# A helical minibinder against N-(5'-phosphoribosyl)anthranilate isomerase

The site on this Secundilactobacillus enzyme posed a problem of mixed chemistry. Aromatic rings and prolines lay among charged side chains and polar loops, so a binder had to cover nonpolar surface without stranding groups that would otherwise bond to water. All structures and binding outcomes here were computed, and none came from experiment.

Target sequence: MTQIKICGIRTSHDADVVNQTQPDFAGFVFAAGKHQIELAQAKRLRAEIDAQIPTVGVFVDAQLAEMVMAVDSGAINFVQLHGHESEGLVKQLQDHRIPVINMVGKQVRPTIAEYVMVDAGKGSGQQLNWSAIRPTNQSLVLAGGLNPTNLEQAIQTVHPDMIDLSSGVETDGEKDMVKLREVVTLAHKRS

Starting minibinder, 64 residues: MTLKEKVEDMKEYLKEQKERLKELDKGSEEYRILKQNYNIYKPFYKRQVRRYERLERERRGERR

The starting design was the initial running best, and it met the target with two helices. Binder positions 3 to 16 lay in the first, and 33 to 55 in the second. Each design was made from the running best and compared with it.

## 1. D9M/F44L

With D9M/F44L, predicted binding was essentially unchanged, and the starting design was retained. Met9 exchanged a salt bridge to target Arg97 for contact with Gln94. Phe44 had covered target Phe78, Pro99, Glu114 and Tyr115, whereas Leu44 reached Phe25, Pro54 and Phe78. The new contacts may have offset those lost.

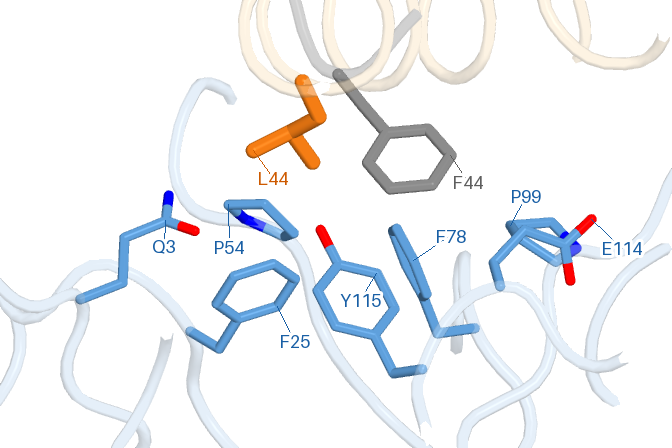
F44L near target Phe25, Phe78 and Tyr115, with the old side chain gray, the new one orange and target residues blue. The close-ups each come from a single predicted structure, whose polar contacts are dashed; the text follows the consensus of the predictions, so the two can differ.

## 2. Q36R/R47H

Q36R/R47H weakened predicted binding and was dropped. Arg36 kept the glutamine's hydrogen bond to the target's Gly74 backbone and added contact with Ala51 and the like-charged Arg46. His47 lost the arginine's hydrogen bond to target Gln3. Either charge repulsion or the lost bond could have contributed.

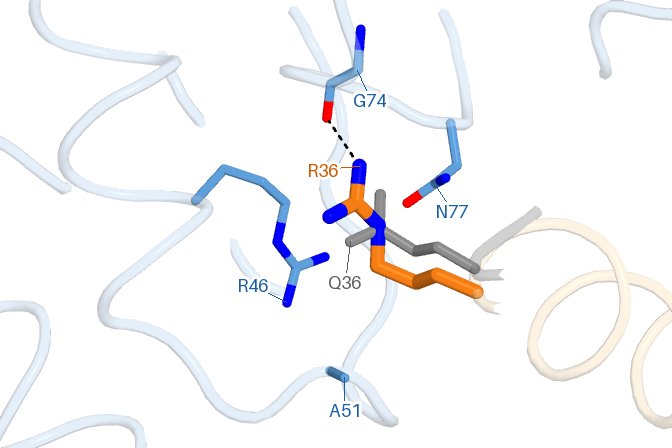
Q36R beside target Arg46, Ala51 and Gly74.

## 3. Q36R/N37Q

Predicted binding was stronger with Q36R/N37Q, which became the running best. Arg36 again bonded to the target's Gly74 backbone and lay against Arg46 and Ala51. Gln37 gave up the asparagine's hydrogen bond to target Asn77, while binder Glu16 gained a salt bridge to Arg97. The added contacts perhaps outweighed the repulsion, but neither edit could be credited alone.

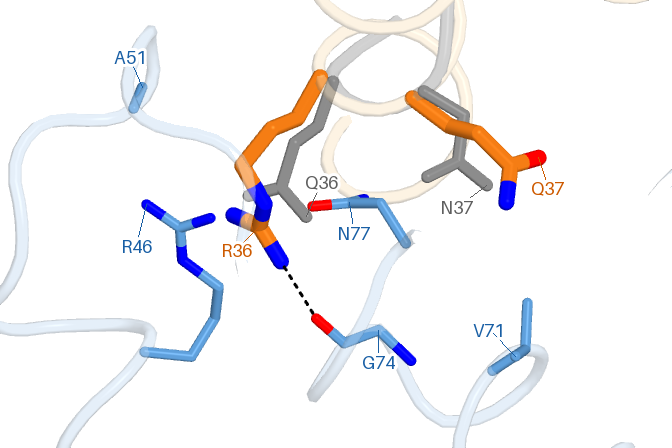
Q36R and N37Q with target Arg46, Gly74 and Asn77.

## 4. D9Q/F44I

D9Q/F44I made predicted binding much weaker and was discarded. Neutral Gln9 lost the salt bridge to target Arg97. Ile44 retained target Phe78 and Tyr115 and reached Phe25, but left Pro99 and Glu114. Since a similar pair had been tolerated in design 1, shape may have mattered: isoleucine branches near the backbone and suits a helix less well than leucine.

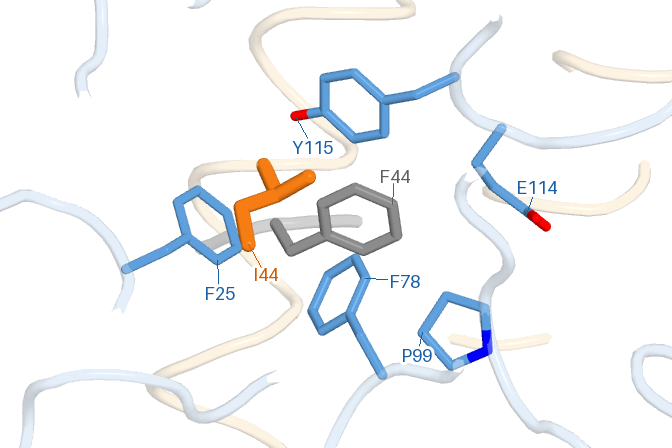
F44I among target Phe25, Phe78, Pro99 and Tyr115.

## 5. D9E/R47I

For D9E/R47I, predicted binding was weaker, so the running best stood. The longer Glu9 preserved the salt bridge to target Arg97, but binder Glu16 lost its own, possibly through competition between the acids. Ile47 only grazed target Gln3, against which the arginine had rested.

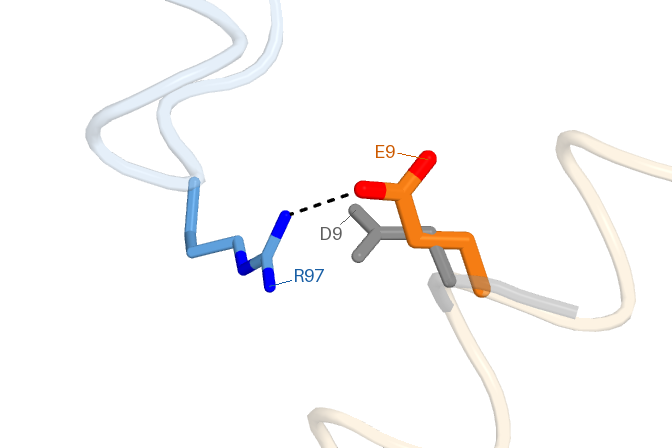
D9E next to target Arg97.

## 6. R36W/Q37N

R36W/Q37N gave weaker predicted binding and was set aside. Trp36 spread over target Arg46, Ala51, Gly74, Ile76 and Asn77, shifting the backbone hydrogen bond from Gly74 to Ala51. Asn37 recovered its bond to target Asn77. These richer contacts did not explain the decline, although binder Glu16 did lose its bridge to Arg97.

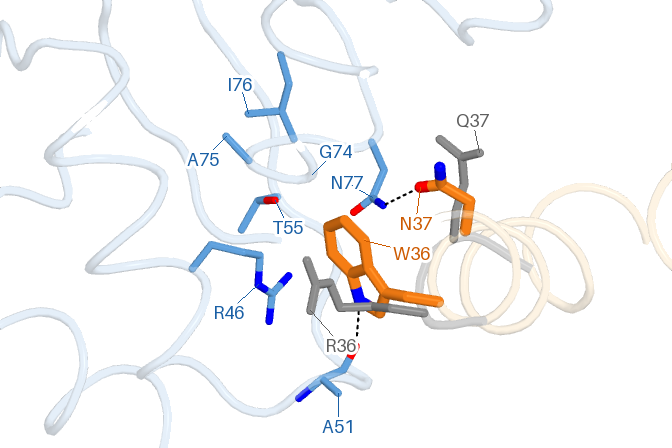
R36W and Q37N near target Arg46, Ala51, Gly74 and Asn77.

## 7. Q37F/Y41Q

Q37F/Y41Q sharply weakened predicted binding and was not kept. Phe37, like the glutamine before it, made only glancing contact. Tyr41 had touched target Pro99 and Asn77 and bonded to the Asn77 backbone; Gln41 kept only Pro99. The Glu16 bridge to target Arg97 also disappeared. A flexible amide was probably a poor substitute for the broad tyrosine ring.

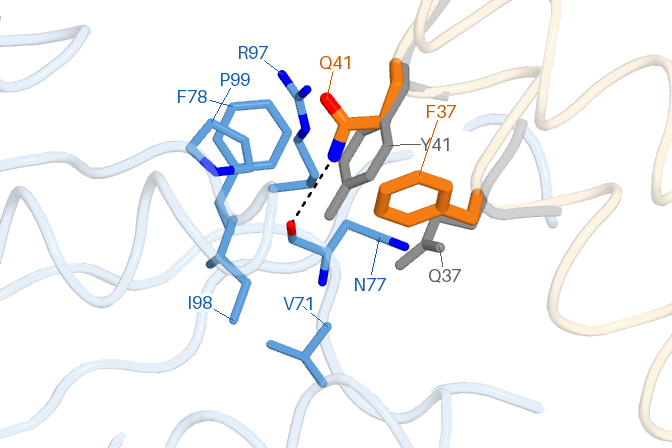
Y41Q and Q37F with target Asn77, Phe78 and Pro99.

## 8. Y41V/R51T

Predicted binding was far weaker after Y41V/R51T, and neither edit was retained. Val41 touched target Pro99 but no longer Asn77, which binder Gln37 engaged instead. Thr51 lost the arginine's hydrogen bonds to target Ser139 and the Asn137 backbone. Both replacements were short and β-branched, likely costing reach and helix stability.

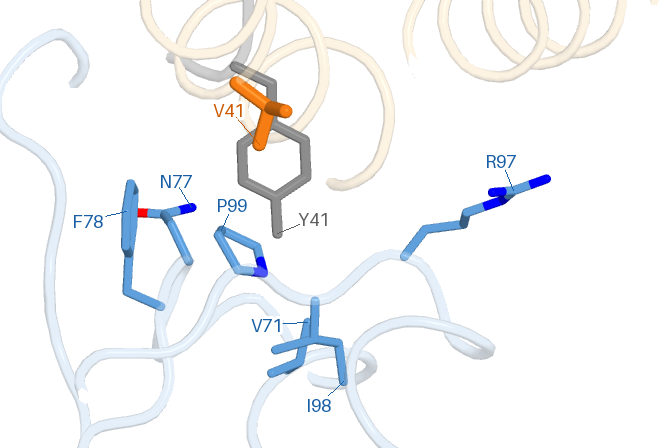
Y41V facing target Asn77 and Pro99.

## 9. D9G/I40H

D9G/I40H left predicted binding much weaker and was dropped. The binder could not be placed reliably, so its new contacts were unknown. Asp9 had paired with target Arg97, and Ile40 had rested on Pro54 and Asn77. Glycine may have loosened the first helix, and polar histidine may have fitted the proline surface poorly.

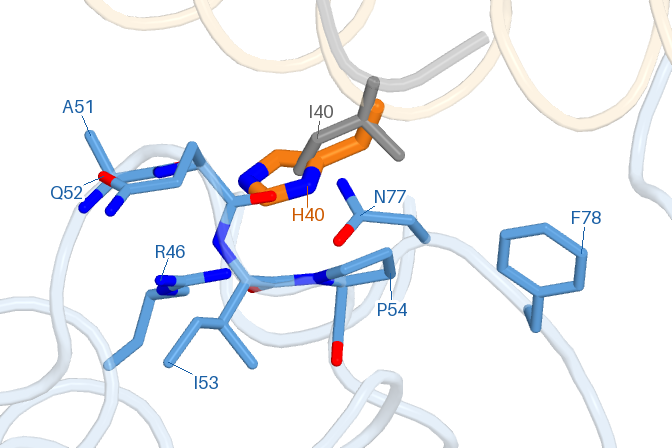
I40H, laid onto the earlier design's pose, near target Pro54 and Asn77.

## 10. K6E/R36E

The charge reversals K6E/R36E greatly weakened predicted binding and were discarded. Glu6 lost the lysine's hydrogen bond to the target's Ile112 backbone. Glu36 held no lasting contact, even though it was opposite in charge to target Arg46. Carboxylates cannot donate hydrogen bonds to backbone carbonyls, which may have counted at both positions.

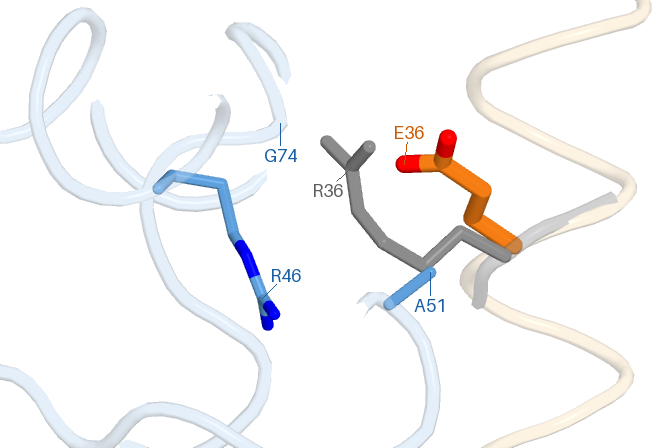
R36E near target Arg46, Ala51 and Gly74.

## 11. I33L/R51Y

With I33L/R51Y, predicted binding was weaker, and the running best stayed. Leu33 merely brushed target Gly74, where isoleucine had sat snugly. Tyr51 bonded to the backbones of target Asn137 and Gln138 but lost Ser139. Binder Lys6 and Glu16 also lost their partners, suggesting a shift that reached the first helix.

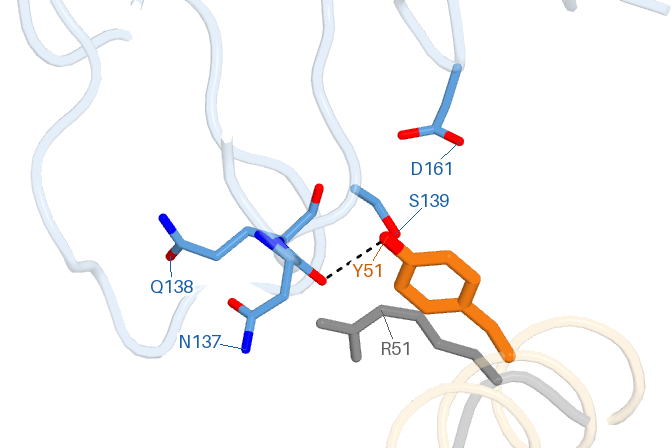
R51Y beside target Asn137, Gln138 and Ser139.

## 12. I33Q/I40Y

I33Q/I40Y produced far weaker predicted binding and was set aside. Gln33 left target Gly74. Tyr40 kept the isoleucine's partners and added others, including hydrogen bonds to target Arg46 and the Ala51 backbone. Binder Arg36 lost its packing against those same residues, so the bulky ring may have displaced a neighbour.

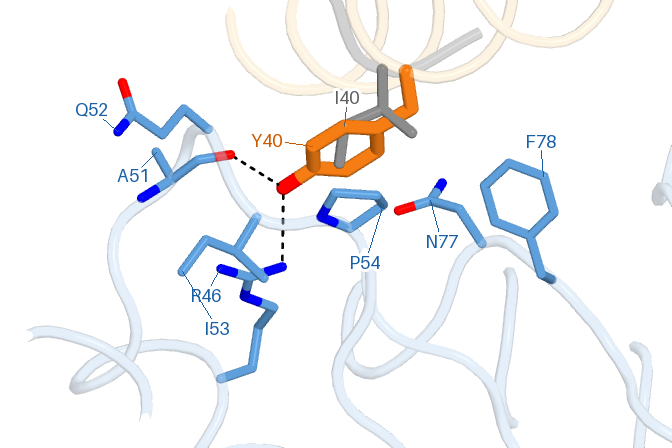
I40Y among target Arg46, Ala51, Pro54 and Asn77.

## 13. K6R/R47H

K6R/R47H strengthened predicted binding and became the running best. Arg6 traded the lysine's bond to the target's Ile112 backbone for one to the Gln94 backbone, plus a salt bridge with Glu114. His47 left target Gln3 and only skimmed Tyr115 and Ser139.

Binder Met10 and Gln48 also reached target Glu114, and Gln37 bonded to Asn77 as Tyr41 released it. Arginine's ability to engage several acceptors made K6R the likelier contributor, though it was never tested alone.

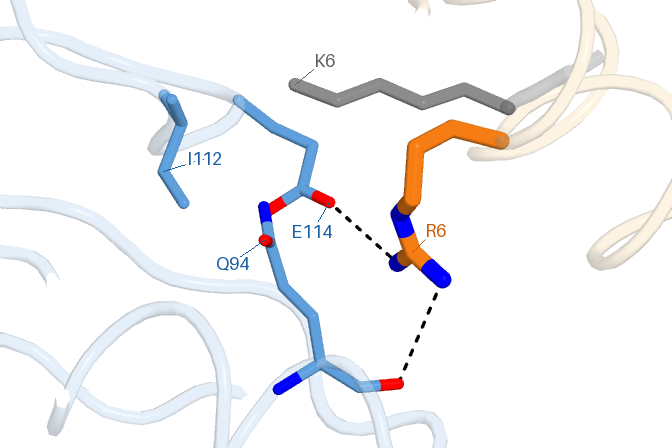
K6R with target Gln94, Ile112 and Glu114.

## 14. Y13W/Y41Q

Predicted binding became much weaker with Y13W/Y41Q, which was dropped. Trp13 still lay against target Arg97, and Gln41 against Pro99, as the tyrosines had. However, binder Met10 lost target Glu114 and Glu16 lost Arg97. The larger indole may have disturbed the first helix's fit, although Y41Q had also appeared in an earlier large decline.

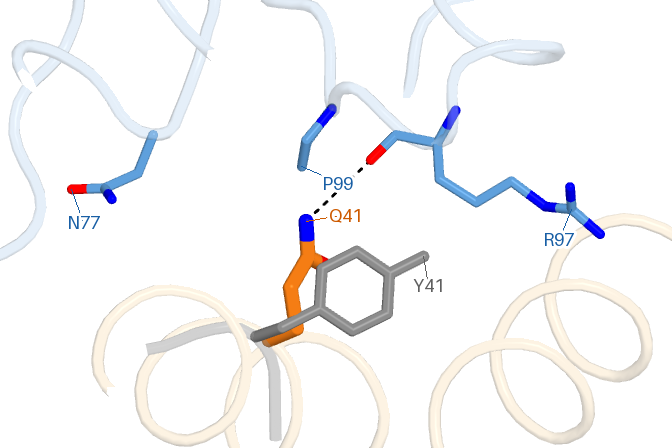
Y41Q near target Asn77, Arg97 and Pro99.

## 15. L3Q/Y13W

L3Q/Y13W weakened predicted binding greatly and was not kept. Neither Leu3 nor Gln3 on the binder had a persistent partner. Trp13 kept target Arg97, but binder Met10 and Gln48 lost Glu114, and Gln37 lost its bond to Asn77. This pointed toward the tryptophan, though an effect of position 3 on the binder's fold remained possible.

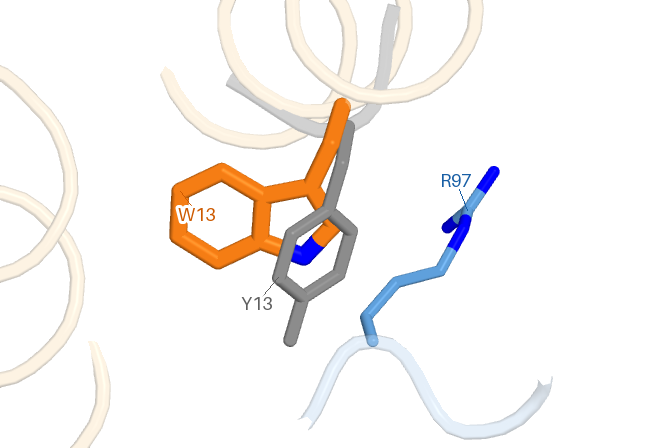
Y13W against target Arg97.

## 16. R6N/Q37E

R6N/Q37E gave much weaker predicted binding, leaving the running best unchanged. The short, neutral Asn6 hydrogen-bonded to target Glu114 but lost the salt bridge and Gln94. Glu37 lost the bond to target Asn77, and binder Arg36 let go of Arg46 and Gly74. Both helices thus appeared to lose polar anchors.

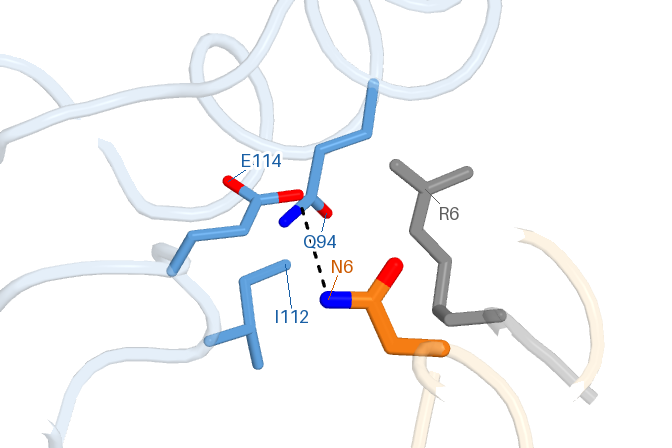
R6N near target Gln94, Ile112 and Glu114.

## The resulting design

Design 13 was the overall best. It carried K6R/Q36R/N37Q/R47H, with a confidently modelled interface and stronger predicted binding than the start.

Final sequence: MTLKERVEDMKEYLKEQKERLKELDKGSEEYRILKRQYNIYKPFYKHQVRRYERLERERRGERR

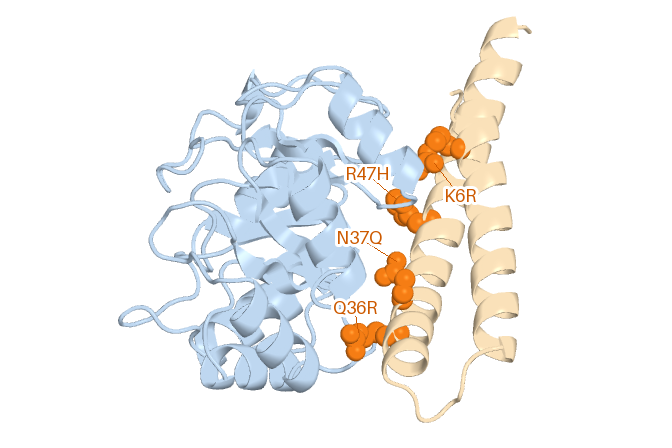
The final complex, with the target pale blue, the binder pale orange and the side chains changed from the start as orange spheres.

## What the predictions favored

Because edits came in pairs, these preferences were inferences. On the first helix, the predictions favored arginine at position 6, spanning the target's Gln94 backbone and Glu114. Around target Arg97 they favored Asp9, Tyr13 and Glu16, although the Asp9 bridge was not indispensable.

On the second helix, they favored compact isoleucines at 33 and 40, against target Gly74 and Pro54. Tyr41 and Phe44 covered the patch around target Phe78 and Pro99, with leucine tolerated at 44 alongside D9M. Arg36 and Gln37 supplied hydrogen bonds to the target's Gly74 backbone and Asn77. Position 47 needed no firm contact. Arginine was preferred at 51, though in the final model it was binder Arg54 and Leu55 that held target Asn137.

The predictions disfavored designs with acids at 6, 36 or 37, larger rings at 13, 36 or 40, glycine at 9, or a smaller replacement for Tyr41. Extra contacts at one position did not ensure stronger predicted binding, particularly when neighbouring residues lost theirs.